Researcher: The target is a transcriptional regulator from Acidithiobacillus: MNLISYLDEFGNSALAQALGVTPSLISQWKTGRRNISPESAIRIERATAGAVTRAELRPDIFGPLGGIRDQGAV

The starting nanobody, numbered sequentially along its chain, is: QVQLQESGGGLVQAGGSLRLSCAASGYSLSNFITGWYRQAPGKEREFVAAINSDGRTLYADSVKGRFTISRDNAKNTVYLQMNSLKPEDTAVYYCAAINLSYGATAYWGQGTQVTVSS

The two are predicted to dock like this:
């Protein structure tokens, strides 16, 4: 599911606490004011038990056309 | 420490209903986000439904209006009522609980098979 739907129902503060980040950062991710790093996308996936996936958060990196870029970035 | 045991799976005809149970031991589920996930053969595990500590619920679009998640804190058990079952609902269903502490970790049950025949 998308991050906005998750946060609209479960709220920002629970995810912020789970990730050890501020609710302001969660709000910036929700509104698109800040990009979600690949590391943060993985952490969000883990903190939501896969309800919000890294592929949904960063399809350019983790989606079907996303790469093995970290393996190929030498 | 947290152990989850799913039950209630089985074989059912399309249009039928099942209720899955997820009983927890070693910790109270009232402080967790608890959810149901499913994995069909050859597919990735996918989110089905979740309930948070406040009792708010989330559903995957594919199950909205057909499935209902609920929690009984006295029994330390989360339920998934599955109505209007379709063959595409066939999967192993897993219960998962997420501790909301920093560095959140999911605890998984062993799964229960649900098979929906046409």
């Amino acid at each position: 599911m998308n991050l906005i739907s998750y946060l609209d129902e479960f709220g920002n503060s629970a995810l912020a606490q789970a990730l050890g980040v501020t609710p302001s950062l969660i709000s910036q991710w929700k509104t698109g004011r800040r990009n979600i790093s690949p590391e943060s996308a993985i952490r969000i996936e883990r903190a939501t038990a896969g309800a919000v996936t890294r592929a949904e958060l960063r399809p350019d990196i983790f989606g079907p056309l996303g790469g093995i870029r970290d393996q190929g970035a030498v | 420490q947290v152990q989850l045991q799913e039950s209630g799976g089985g074989l059912v005809q399309a249009g039928g209903s099942l209720r899955l149970s997820c009983a927890a031991s070693g910790y109270s589920l009232s402080n967790f986000i608890t959810g149901w996930y499913r994995q069909a053969p050859g597919k990735e595990r996918e989110f089905v439904a979740a309930i948070n500590s406040d009792g708010r619920t989330l559903y995957a679009d594919s199950v909205k209006g057909r499935f209902t998640i609920s929690r009984d804190n006295a029994k330390n058990t989360v339920y998934l009522q599955m109505n209007s079952l379709k063959p595409e609902d066939t999967a192993v269903y897993y219960c998962a609980a997420i501790n909301l502490s920093y560095g959140a970790t999911a605890y998984w049950g062993q799964g229960t098979q649900v098979t929906v025949s046409s």

Modeller: Every structure and binding outcome here is computed rather than measured.

Researcher: What happens with Y to F at position 59 in CDR2 and S to R at position 101 in CDR3?

Modeller: The variant is predicted to bind worse, so the starting design stays the parent. Binder Y59 only grazes target M1, and S101 grazes target Q17 and A18. The variant has no reliable pose, so neither the lost hydroxyl nor the long, charged arginine can be singled out.

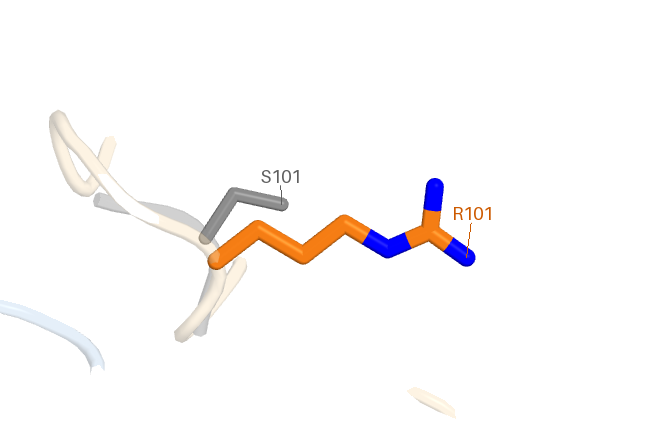
S to R at position 101, with no target residue near enough to draw; close-ups show old side chains in gray, new ones in orange and target residues in blue. Only one of the repeated predictions is pictured each time, with dashes for its possible hydrogen bonds; only those that persist from model to model count as bonds in the text.

Researcher: And S to G at position 53, in CDR2?

Modeller: That is predicted to boost binding, and the variant becomes the parent. Neither residue makes steady contact with the target, and binder R56 even loses its hydrogen bond to the backbone of target E9. The contacts don't explain the gain, though glycine may let the loop turn more easily.

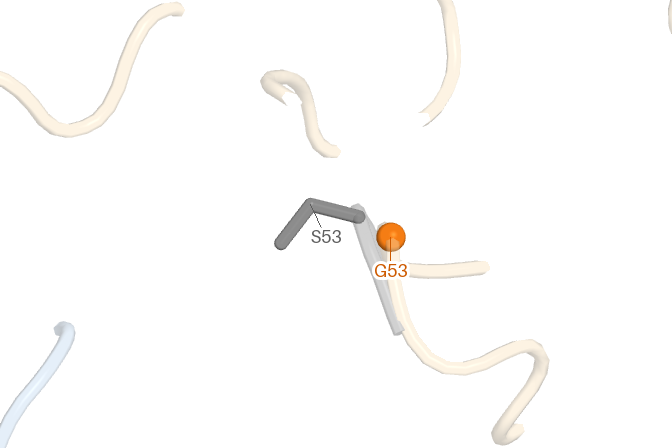
S to G at position 53, with no target residue close enough to show.

Researcher: What about T to V at position 34 in CDR1, with A to V at position 106 in CDR3?

Modeller: Together they are predicted to strengthen binding, and both carry forward. Position 34 stays clear of the target. Binder A106 only brushes target A49, whereas the larger valine packs against it. That added nonpolar contact is a plausible cause, but the swap at 34 could contribute too.

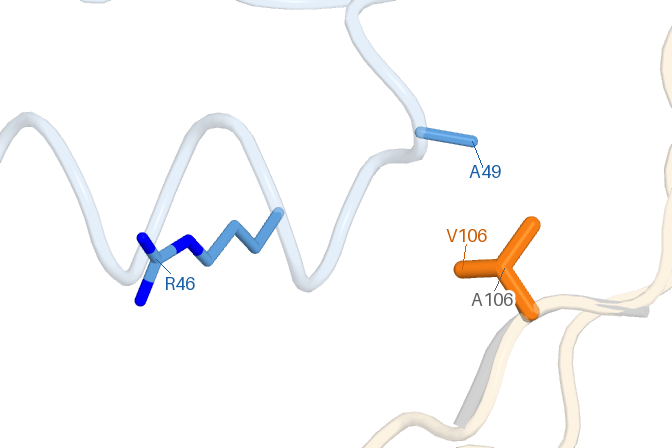
A to V at position 106, beside target R46 and A49.

Researcher: How does V to P at position 106 compare?

Modeller: It is predicted to diminish binding, so valine stays. Proline still rests against target A49, and the contacts alone don't account for the drop. Its ring restricts the backbone and removes an amide hydrogen, which may suit this end of CDR3 poorly.

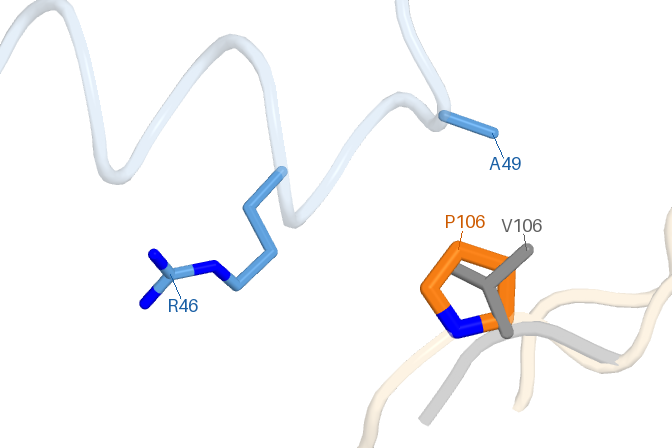
V to P at position 106, with target R46 and A49.

Researcher: Take I to F at position 33 in CDR1 and N to L at position 52 in CDR2.

Modeller: This variant is predicted to bind far worse, and the parent stands. Binder I33 and N52 both lie against the ring of target F10. After the swaps, no dependable pose emerges. Extra bulk around that ring may crowd it, though either swap could be responsible.

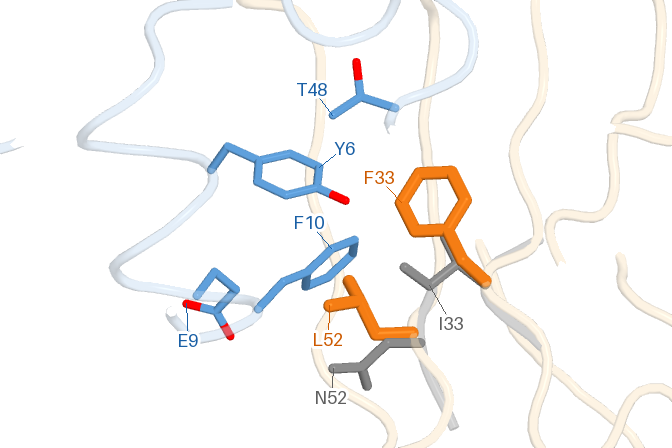
I to F at position 33 and N to L at position 52, overlaid on the parent's pose near target Y6, E9, F10 and T48.

Researcher: What of N to S at position 52 and T to K at position 57, both in CDR2?

Modeller: Predicted binding is essentially unchanged, and neither is kept. The smaller serine still packs against target F10, so asparagine's amide seems dispensable. Lysine, like threonine, only skims target E9 and F10.

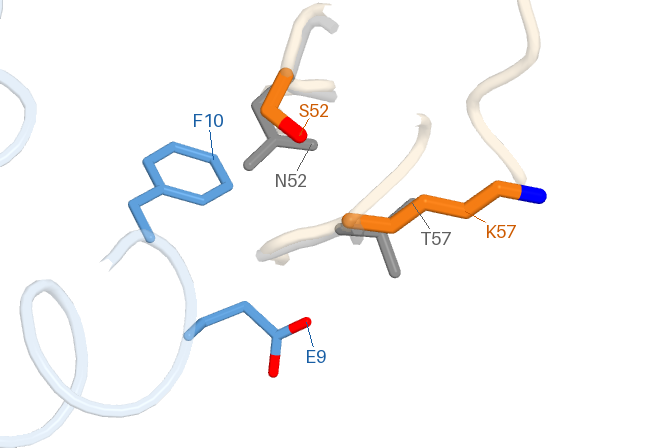
N to S at position 52 and T to K at position 57, with target E9 and F10.

Researcher: And in CDR3, L to I at position 100 with V to R at position 106?

Modeller: The pair is predicted to weaken binding greatly and is dropped. In the parent, binder L100 meets target A14 and A18, and V106 meets target A49. The variant cannot be placed with confidence. Isoleucine branches closer to the backbone, and arginine brings charge to a nonpolar contact, so either might spoil the fit.

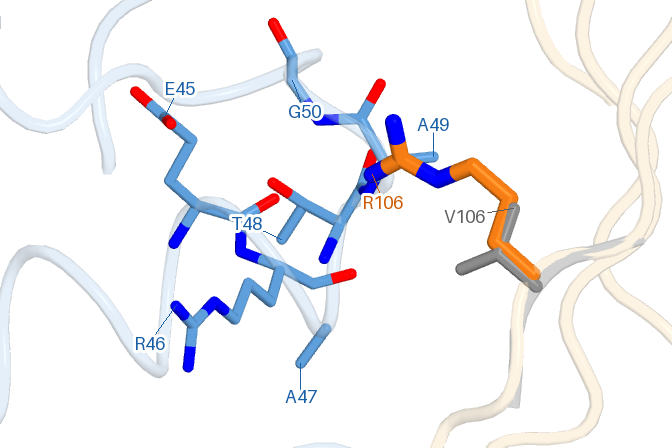
V to R at position 106, overlaid on the parent's pose beside target residues E45 through G50.

Researcher: What comes of I to W at position 33 and A to W at position 104 in CDR3?

Modeller: They are predicted to be very harmful, so the parent remains. Binder I33 sits on target F10, and A104 on target A47. The variant docks differently: W33 hydrogen-bonds to target E56 and packs against P59, while W104 lies against target A55, G63 and P64. The original site probably lacks room for one or both large rings, and new contacts elsewhere don't appear to compensate.

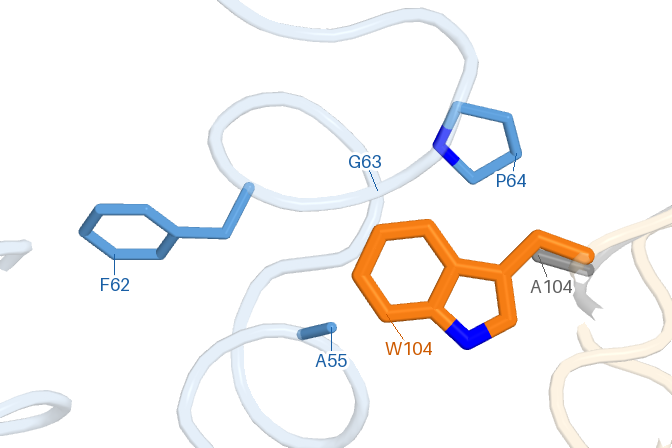
A to W at position 104, with the old binder overlaid on the new pose near target A55, F62, G63 and P64.

Researcher: How about N to M at position 52 and R to W at position 56, in CDR2?

Modeller: The variant is predicted to bind much worse and is set aside. Binder N52 contacts target F10, and R56 lies along target E9 and F10. With the swaps, the pose is uncertain. Methionine adds length beside the ring, and tryptophan removes a positive charge near a glutamate, but their effects can't be separated.

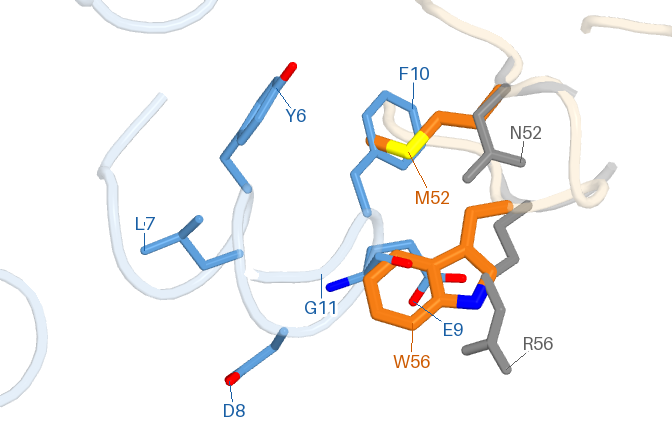
R to W at position 56 and N to M at position 52, overlaid on the parent's pose beside target residues Y6 through G11.

Researcher: What does L to Y at position 58 in CDR2 do alone?

Modeller: It is predicted to diminish binding sharply, so leucine stays. Binder L58 nestles among target M1, Y6, E9 and F10, while the tyrosine variant finds no convincing pose. This single swap suggests a snug site that fits a branched aliphatic side chain but not a longer, rigid ring with a hydroxyl.

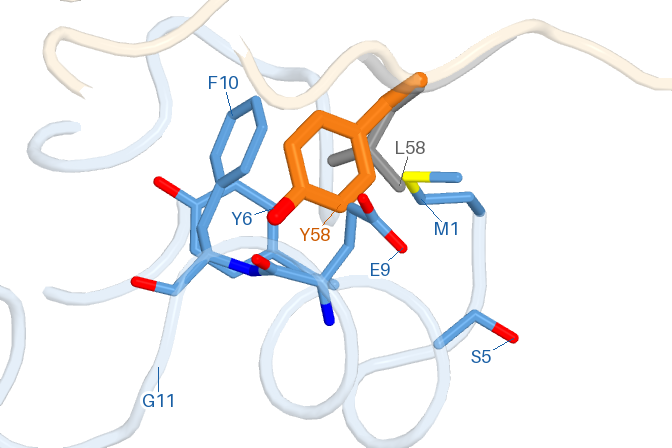
L to Y at position 58, overlaid on the parent's pose among target M1, S5, Y6, E9, F10 and G11.

Researcher: Consider L to I at position 29 in CDR1 and S to V at position 101.

Modeller: That combination is predicted to be helpful and becomes the parent. Position 29 has no steady target contact before or after. Binder S101 brushes target Q17, and valine brushes Q17 and A18. The clearer gains are nearby: binder Y102 packs against target L19, and binder G103 forms a backbone-to-backbone hydrogen bond with target A18. One or both swaps may help seat CDR3.

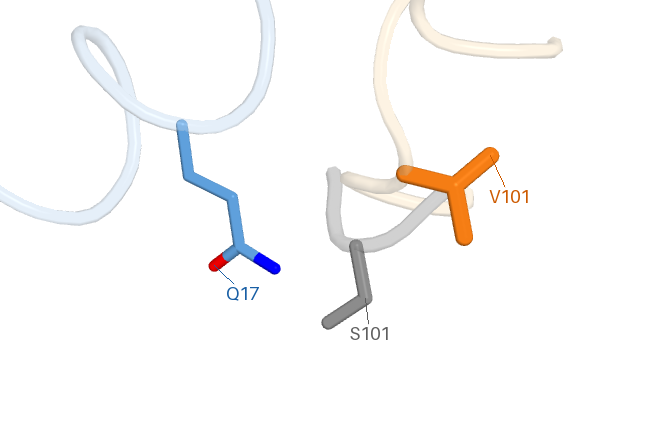
S to V at position 101, beside target Q17.

Researcher: And R to Y at position 56, together with T to H at position 57?

Modeller: These are predicted to weaken binding severely, and neither is adopted. In this parent, binder R56 packs against target E9 and F10 and forms a salt bridge with E9, while T57 only grazes them. The variant has no trustworthy pose. Tyrosine cannot supply that salt bridge, which is a likely cost, although histidine may share the blame.

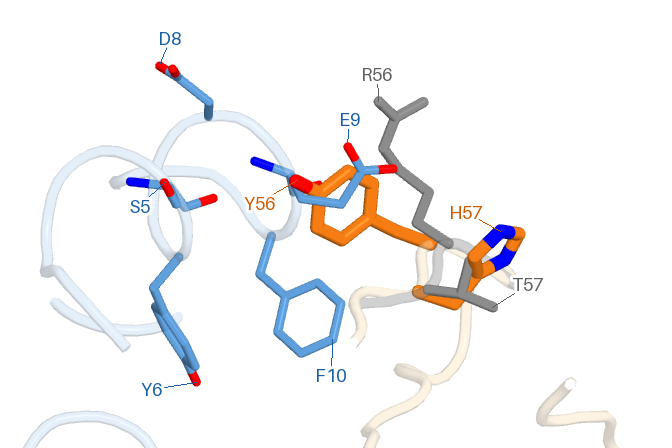
R to Y at position 56 and T to H at position 57, overlaid on the parent's pose near target S5, Y6, D8, E9 and F10.

Researcher: What if only position 101 changes, V to S?

Modeller: The reversal is predicted to be harmless, but with no clear gain, valine stays. Serine keeps the light touch on target Q17 and loses that on A18, while binder L100 picks up target A14. Since valine is dispensable, the earlier improvement may owe more to isoleucine at 29, acting indirectly.

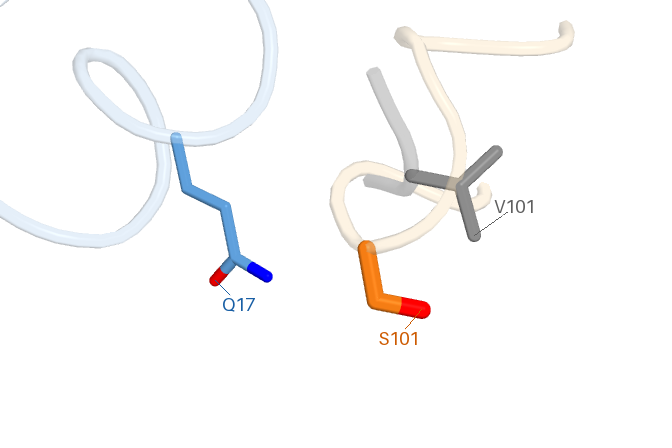
V to S at position 101, next to target Q17.

Researcher: What about N to D at position 99, in CDR3?

Modeller: Binding is predicted to stay about the same, and the parent is retained. Neither residue engages the target steadily, so the new negative charge has no evident partner there. Binder L100 again gains contact with target A14, without apparent benefit.

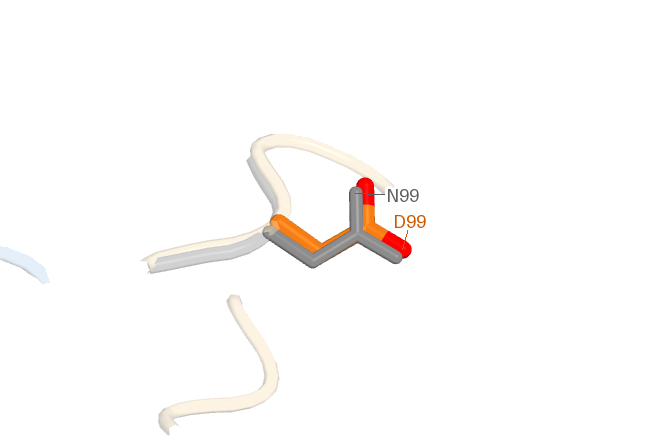
N to D at position 99, with no target residue within drawing range.

Researcher: How does I to T at position 33 fare?

Modeller: It is predicted to be harmful, so isoleucine stays. Binder I33 packs against target F10, which the smaller, more polar threonine scarcely reaches. Given that the variants with aromatic rings here also do poorly, albeit alongside other swaps, the position seems to need a medium-sized hydrophobic side chain.

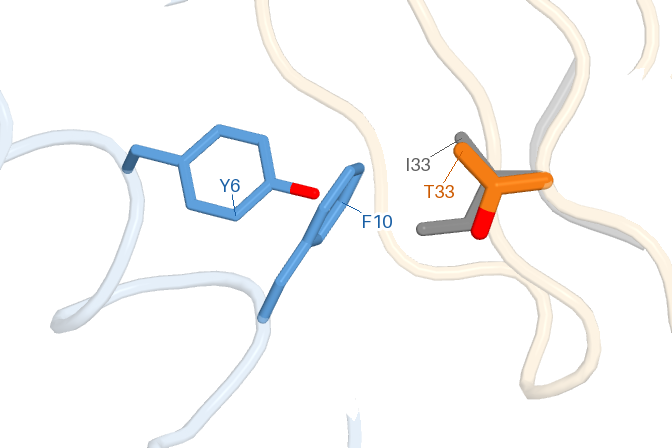
I to T at position 33, with target Y6 and F10.

Researcher: And T to K at position 57 by itself?

Modeller: The variant is predicted to bind about as well as the parent, which stays. Both side chains only skim target E9 and F10. Lysine forms no salt bridge with E9, so a positive charge near an acidic residue doesn't automatically help.

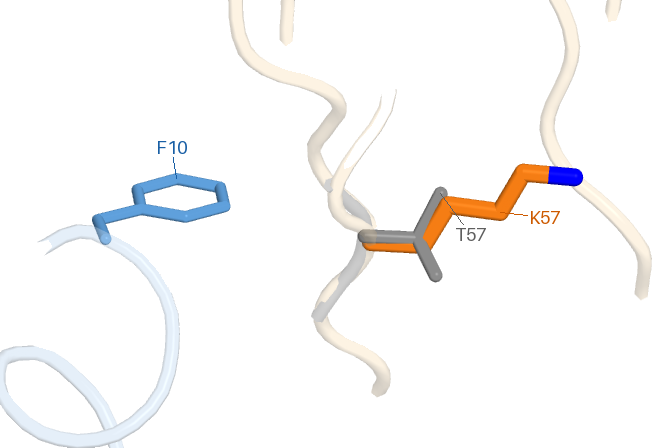
T to K at position 57, beside target F10.

Researcher: What happens with T to Q at position 57 and V to E at position 106?

Modeller: They are predicted to diminish binding greatly and are not kept. Glutamine preserves threonine's faint contact with target E9 and F10. Glutamate gives up valine's packing on target A49 and only grazes target E45 and R46. The pose shifts, binder Y102 leaves target L19 and G20, and binder G103 loses its hydrogen bond to target A18. Since 57 tolerates lysine, charge at the nonpolar 106 contact is the likelier cause, though it isn't isolated.

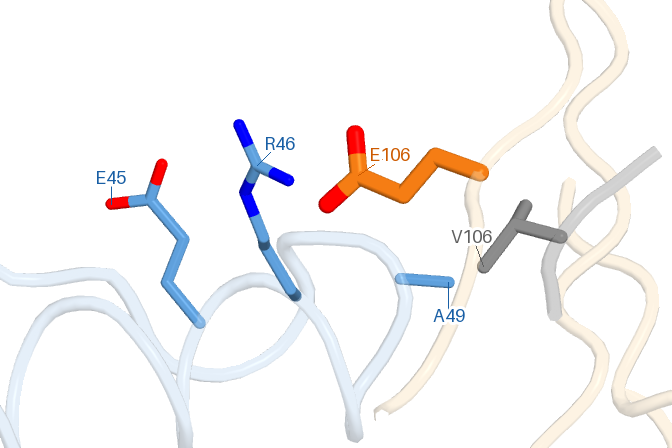
V to E at position 106, with target E45, R46 and A49.

Researcher: Which design comes out best overall?

Modeller: The best carries L to I at position 29, T to V at position 34, S to G at position 53, S to V at position 101 and A to V at position 106. It has a confidently modelled interface and is predicted to bind far better than the start.

Its sequence is: QVQLQESGGGLVQAGGSLRLSCAASGYSISNFIVGWYRQAPGKEREFVAAINGDGRTLYADSVKGRFTISRDNAKNTVYLQMNSLKPEDTAVYYCAAINLVYGATVYWGQGTQVTVSS

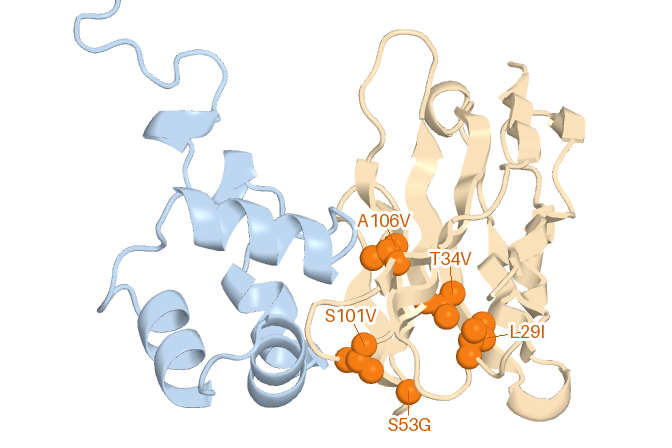
The final complex, with the target in pale blue, the binder in pale orange and side chains that differ from the start as orange spheres.

Researcher: What does this target want from a binder?

Modeller: The predictions favor close, largely nonpolar packing. Binder I33, A50, N52, R56 and L58 surround target F10. Medium aliphatic side chains suit 33 and 58, a small polar one suits 52, and arginine at 56 pairs with target E9.

Around target A47, T48 and A49, they favor the nonpolar binder residues I98, A104 and V106. The framework joins in: binder Y37 hydrogen-bonds to the backbone of target T48 and A49, W108 rests on target A49, and F47 covers target M1 and A51. Binder L100, Y102 and G103 hold target A18, L19 and G20 through packing and a backbone hydrogen bond.

Positions 57, 99 and 101 tolerate some change, and swaps away from the target, such as glycine at 53, can help. The predictions argue against tyrosine at 58, threonine at 33 and proline at 106. Less certainly, because those swaps come in pairs, they also disfavor added bulk at 33, 52 or 104, an aromatic ring at 56 and either charge at 106.